# Side chains at the interface of a minibinder and an SprT-like protein

The target was an archaeal SprT-like domain-containing protein.

Target sequence: MNTDQALIIGKQILKQHNIFDWNIEIDRAKKRLGCCHWKTKKITLSKEFTELNNEAIILNTIKHEVAHIIAGYTAGHGQYWKVICKIVGCNDSRFVDSSIINRPKGKRIYICPICKETYTYNRILKRNYSCITCSTKNNNGKYTEKYKLILK

Starting minibinder sequence: QDELKFQVFVVKDFLKRYGFEYADEYIKEVDEASKDGDLKTFIEKMKEIREKMKKSSSFLILKKFDRLLDFLEEAFEEYEKSQASAAPAQ

Predicted starting complex, target first:
Amino acid sequence: MNTDQALIIGKQILKQHNIFDWNIEIDRAKKRLGCCHWKTKKITLSKEFTELNNEAIILNTIKHEVAHIIAGYTAGHGQYWKVICKIVGCNDSRFVDSSIINRPKGKRIYICPICKETYTYNRILKRNYSCITCSTKNNNGKYTEKYKLILK
Amino acid sequence: QDELKFQVFVVKDFLKRYGFEYADEYIKEVDEASKDGDLKTFIEKMKEIREKMKKSSSFLILKKFDRLLDFLEEAFEEYEKSQASAAPAQ
Repeated sequence: MNTDQALIIGKQILKQHNIFDWNIEIDRAKKRLGCCHWKTKKITLSKEFTELNNEAIILNTIKHEVAHIIAGYTAGHGQYWKVICKIVGCNDSRFVDSSIINRPKGKRIYICPICKETYTYNRILKRNYSCITCSTKNNNGKYTEKYKLILK
Repeated sequence: QDELKFQVFVVKDFLKRYGFEYADEYIKEVDEASKDGDLKTFIEKMKEIREKMKKSSSFLILKKFDRLLDFLEEAFEEYEKSQASAAPAQ
């Protein structure tokens, strides 16, 4: 689902439930799709999760967070929260079946074009690096474009 | 007992959030309906309030209240089953 559309719809859902002191924003979470931030009064949606999943999943996630706001911080996933889920039109705790949610790819894989050795990082590299094996063997451990690691 | 108290709380909370200028009148009716102590009768009286809400509430609010009524009926059915699971006389 498009993230700008998700924010527009999320703001409409907040308004439909008379929630005027909370906002909805996009974040870079990699382990969860949605979250309530109680101190800042924000719902956050993961950019990558939102982009990988359909509208029905994203709407249910937003409504899930809205149900938490309505039920209050201490309600958790208890009986009162389940009633609020029914009222707002989201699935209850049974929707925790994570097998239907598409998840972001974990790690970035770089490969040496010469020896095919792979290097794994948690983020896109901002600097150019050469293959350690090839550079050590053939270029005194110094960077050279010939051995530049390429995002796979 | 505790189920009736819970249902009274949930309906009143709904009316406070979505009832706007009519909330106080309907909340008085909910309190009056709860005095008989019978859960089935309470739910039927909540359906009567739903019909009155046609005149004062938007379609979207009515749809939310209908979902609440569905939950109350499901909870009542579960409550009855838990009472019926006691070993009955043959």

All structures and binding changes described here were predicted by computation, and none was observed in an experiment.

## The binder's helices against target V83, K86 and I87

Round 1 combined F20G, in a binder loop, with R67N, in helix 4, and ranked far worse than the starting design. Binder F20 had only grazed target N18, whereas R67 had rested against target K86 and I87 and hydrogen-bonded to the backbone of I87. The variant could not be placed reliably on the target, so its contacts were unknown, and the round did not separate the two mutations.

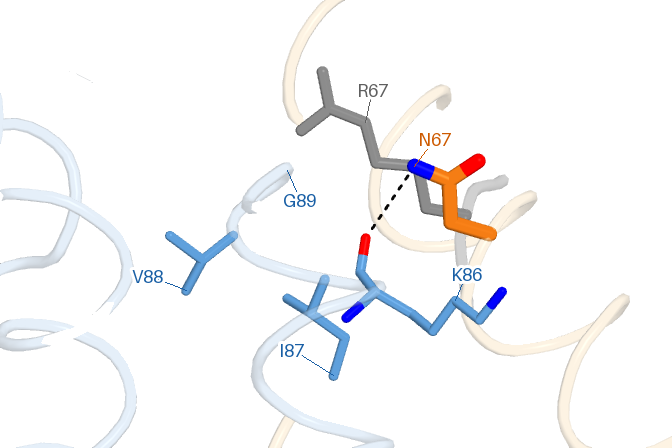
Binder mutation R67N, with the old side chain in gray, the new one in orange, and target K86, I87, V88 and G89 in blue. In every panel, a dashed line is a polar contact in that particular model; the text counts only contacts that most of the models share.

Round 2 made R67N alone, which was predicted to be deleterious. The shorter asparagine hydrogen-bonded to the backbone of target K86 but gave up arginine's packing and its bond to target I87. The salt bridge from binder E74 to target K86 also disappeared. Losing the hold on I87 was a plausible cause, and the milder decline suggested that F20G had added to the damage in round 1. The starting design remained the parent sequence.

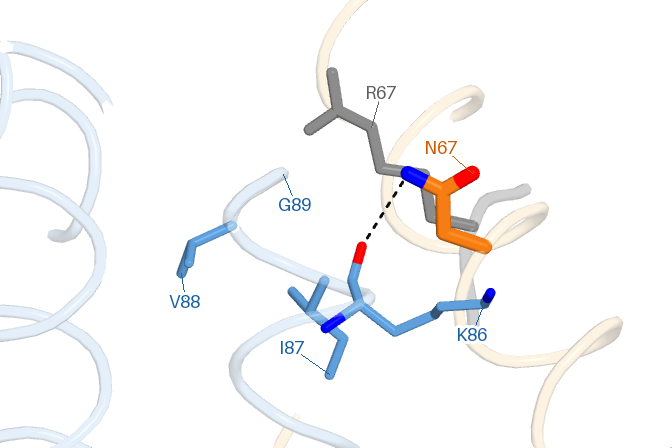
Binder mutation R67N beside target K86, I87, V88 and G89.

Round 3 paired V10Y in helix 1 with E74W in helix 4, and was predicted to be strongly deleterious. Binder V10 had sat against target Y80 and V83, while E74 had paired with target K86. No dependable model of the complex emerged. The large rings may have crowded the interface, and tryptophan could not supply the negative charge, but neither mutation was tested alone. Both were dropped.

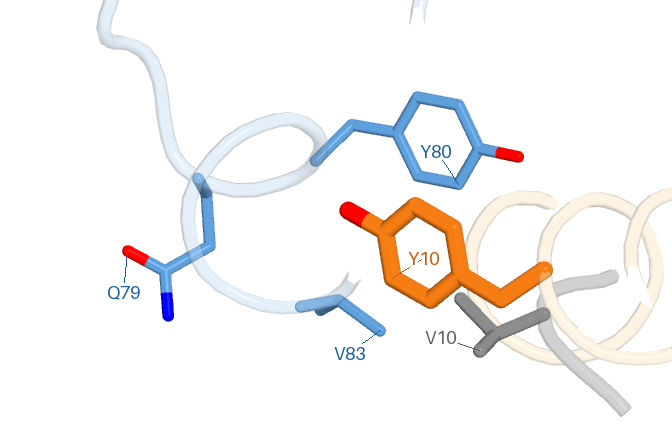
Binder mutation V10Y with target Q79, Y80 and V83.

Round 4 introduced F71V in helix 4, and the variant ranked better. Phenylalanine had contacted target V83, and valine reached both V83 and K86. The smaller hydrophobic side chain may have let the helices settle together more comfortably. Binder V10 lost its contact with target V83, and the salt bridge from binder E74 was lost too, so neither appeared essential. F71V entered the parent sequence.

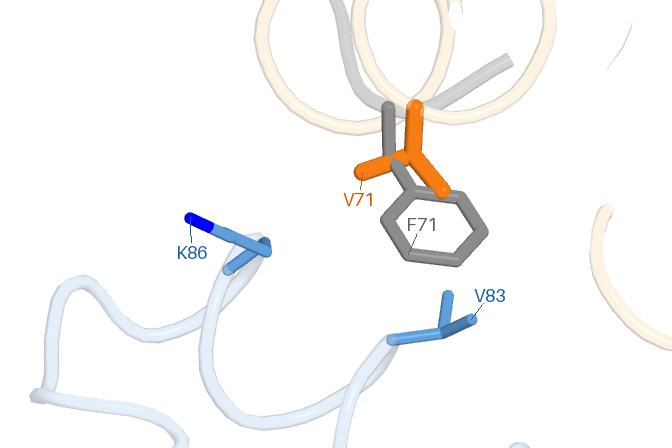
Binder mutation F71V with target V83 and K86.

Round 5 brought together D13N in helix 1 and L60F in helix 4, giving a design predicted to bind more tightly. Binder D13 had hydrogen-bonded to target Y80, which N13 only brushed. Neither leucine nor phenylalanine at binder position 60 touched the target consistently, and binder R67 stopped packing against target K86. These contacts did not explain the gain. Both mutations were carried forward, with their separate contributions unknown.

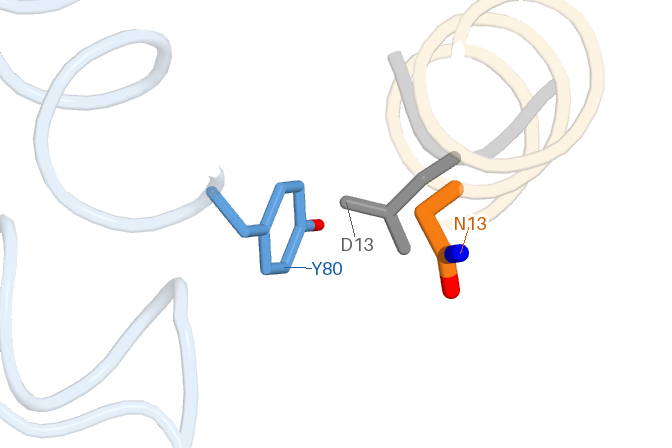
Binder mutation D13N near target Y80.

## The surfaces around target H17 and Y80

Round 6 tried R17Q in helix 1 with F20S in the loop, and the pair was predicted to be neutral. Like arginine, binder Q17 hydrogen-bonded to the backbone of target H17, used its own backbone to bond to target N18, and lay against target I70. Binder S20 lost the packing that F20 had by then made with target N18. Neither that contact nor the positive charge at binder position 17 seemed necessary. The parent sequence was unchanged.

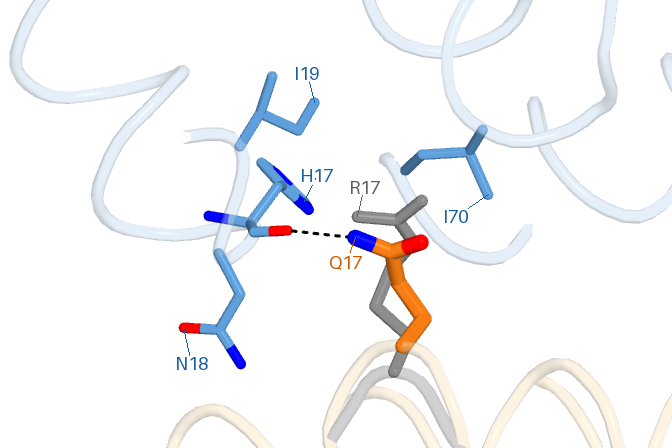
Binder mutation R17Q among target H17, N18, I19 and I70.

Round 7 made K5E in helix 1 and ranked about level with the parent sequence. Neither side chain made a lasting contact with the target, which probably explained why reversing the charge mattered so little. The mutation was not kept.

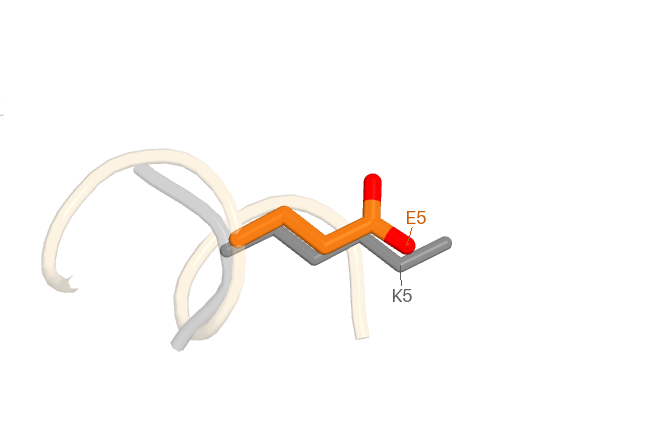
Binder mutation K5E, with no target residue near enough to be drawn.

Round 8 placed K64E and L68F in helix 4, and the variant was predicted to bind far more weakly. Binder K64 had packed against target H17 and I87. Glutamate kept the I87 contact but met H17 through a hydrogen bond instead. Binder F68 touched target I87 as leucine had, and contacts appeared between binder V10 and target V83, and between binder F60 and target H17. Despite these additions, partly burying a carboxylate or squeezing in a larger ring may have been costly. The effects could not be separated, and both mutations were discarded.

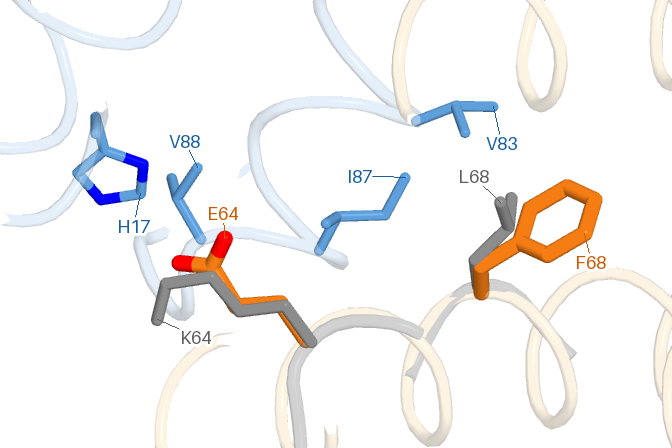
Binder mutations K64E and L68F with target H17, V83, I87 and V88.

Round 9 tested F6M in helix 1, which ranked worse. The ring of binder F6 had spanned target Q79, Y80 and V83, whereas methionine reached only Q79 and Y80. A broad, rigid ring probably covered this stretch of target helix better than a narrow, flexible chain. The parent sequence kept F6.

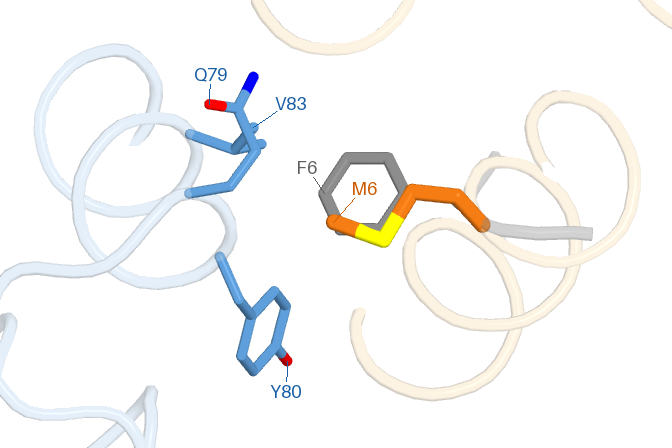
Binder mutation F6M with target Q79, Y80 and V83.

In round 10, Y18G in helix 1 was predicted to be strongly deleterious. Binder Y18 had both packed against target H17 and hydrogen-bonded to it, and without it the binder had no trustworthy position on the target. Glycine removed the side chain behind those interactions and, being a poor helix former, may also have loosened helix 1. Y18 was retained.

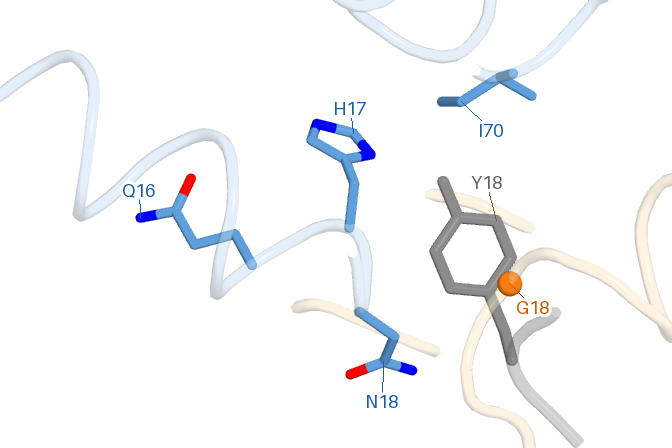
Binder mutation Y18G, laid onto the earlier design's pose, with target Q16, H17, N18 and I70.

Round 11 changed the neighboring binder residue with R17A, and the design ranked far worse. Alanine still touched target I70, but the hydrogen bonds to target H17 and N18 were gone, as was the bond from binder R67 to the backbone of target I87. New packing of binder N13 on target Y80 and binder Y18 on target I70 did not compensate. Taken with the tolerated glutamine of round 6, this suggested that the position needed a long, polar side chain. R17 stayed.

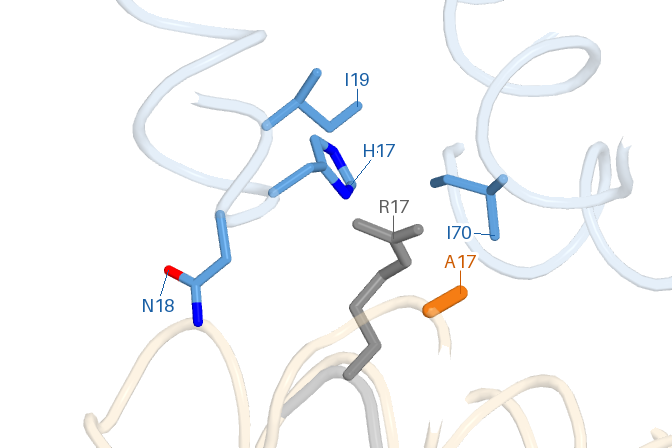
Binder mutation R17A among target H17, N18, I19 and I70.

## The target helix from Q79 to V88

Round 12 made K64L in helix 4, which was predicted to be beneficial. Leucine lay against target H17 and I87, just as lysine had. Binder F60 gained a contact with target H17, while binder F14 lost its contact with target I87. Leucine plausibly offered similar packing without the cost of shielding a charge from water, a reading also consistent with round 8. K64L joined the parent sequence.

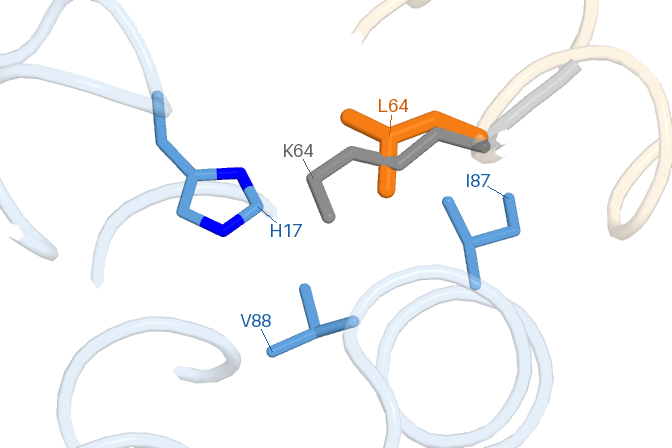
Binder mutation K64L with target H17, I87 and V88.

Round 13 applied R67N to this parent sequence, and the ranking was about the same. Binder R67 had hydrogen-bonded to the backbones of target I87 and V88 and packed against I87. Asparagine lost V88 but kept both kinds of interaction with I87. Elsewhere, binder V10 and F14 regained target V83 and I87, respectively, and binder R17 lost a bond to the backbone of target N18. Keeping hold of I87 may have been why a mutation deleterious in round 2 was tolerated in this background. It was not adopted.

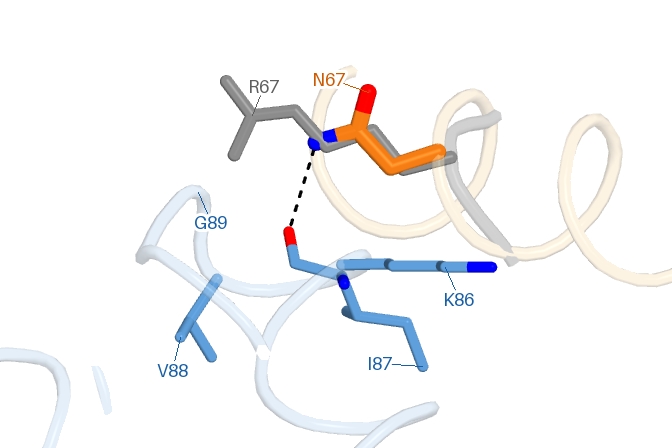
Binder mutation R67N near target K86, I87, V88 and G89.

Round 14 tried F6Y in helix 1, which was predicted to be neutral. Tyrosine kept the contacts with target Q79 and V83 but lost Y80. Since methionine had lost V83 and ranked worse, an aromatic ring reaching V83 seemed to be the useful feature. The parent sequence again kept F6.

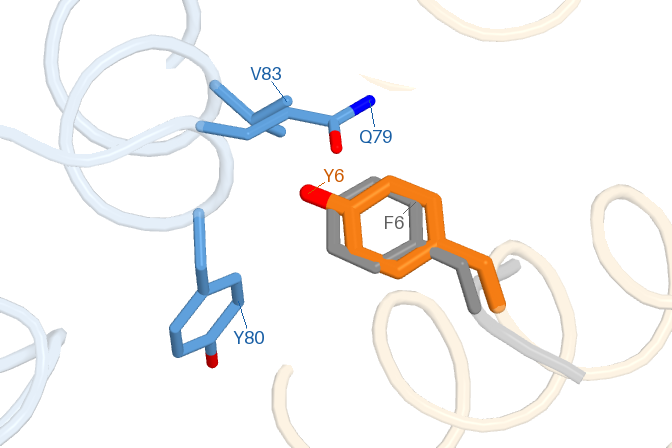
Binder mutation F6Y with target Q79, Y80 and V83.

Round 15 introduced A75M in helix 4, with no clear change in rank. Alanine had made no persistent target contact, and methionine merely skimmed target Q79 and V83, probably too lightly to matter. It was not carried forward.

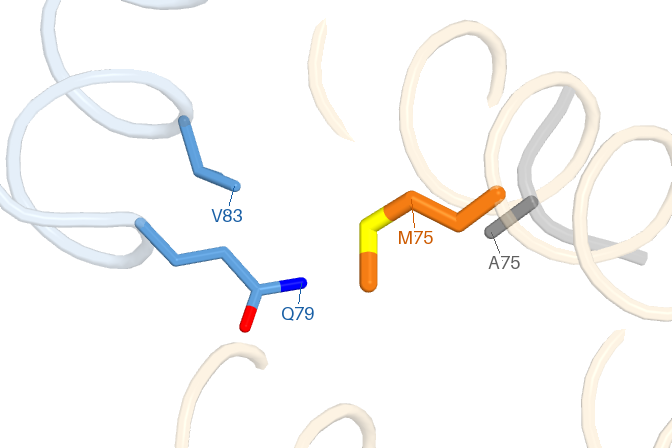
Binder mutation A75M near target Q79 and V83.

## The interface as a whole

The best design carried D13N, L60F, K64L and F71V. It ranked far better than the start, and its interface was predicted with confidence.

Final sequence: QDELKFQVFVVKNFLKRYGFEYADEYIKEVDEASKDGDLKTFIEKMKEIREKMKKSSSFFILKLFDRLLDVLEEAFEEYEKSQASAAPAQ

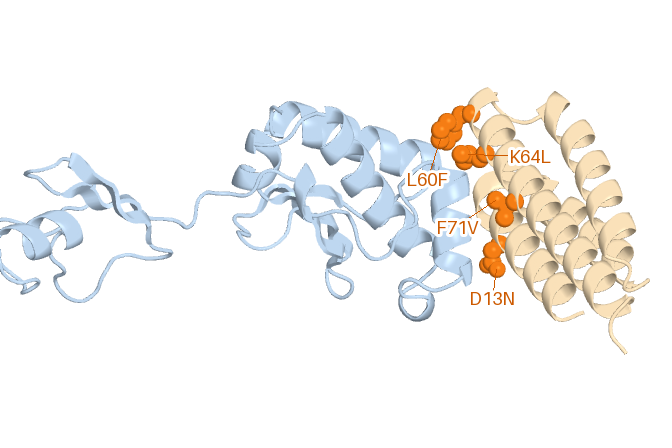
The final complex, with the target in pale blue, the binder in pale orange, and side chains that differ from the start as orange spheres.

The predictions favored a largely hydrophobic binder face along the target helix. Binder position 6 did best with an aromatic ring reaching target V83, while binder F9 and V10 covered target Y80. On helix 4, valine was preferred to phenylalanine at position 71, against target V83 and K86, and leucine to lysine at position 64, between target H17 and I87. Binder L68 also met target I87, and binder F60 lay against target Q16 and H17, although its own benefit was never isolated.

Around that face, the predictions favored hydrogen bonding: tyrosine at binder position 18 for target H17, a long polar residue such as arginine or glutamine at position 17 for target H17 and N18, and a donor at position 67 able to reach the backbone of target I87. They disfavored stripping the side chain from binder position 17 or 18 and replacing the ring at position 6 with methionine. They also disfavored the pairs F20G with R67N, V10Y with E74W, and K64E with L68F, which argued for caution with glycine in the loop and with extra bulk or negative charge in the packed face.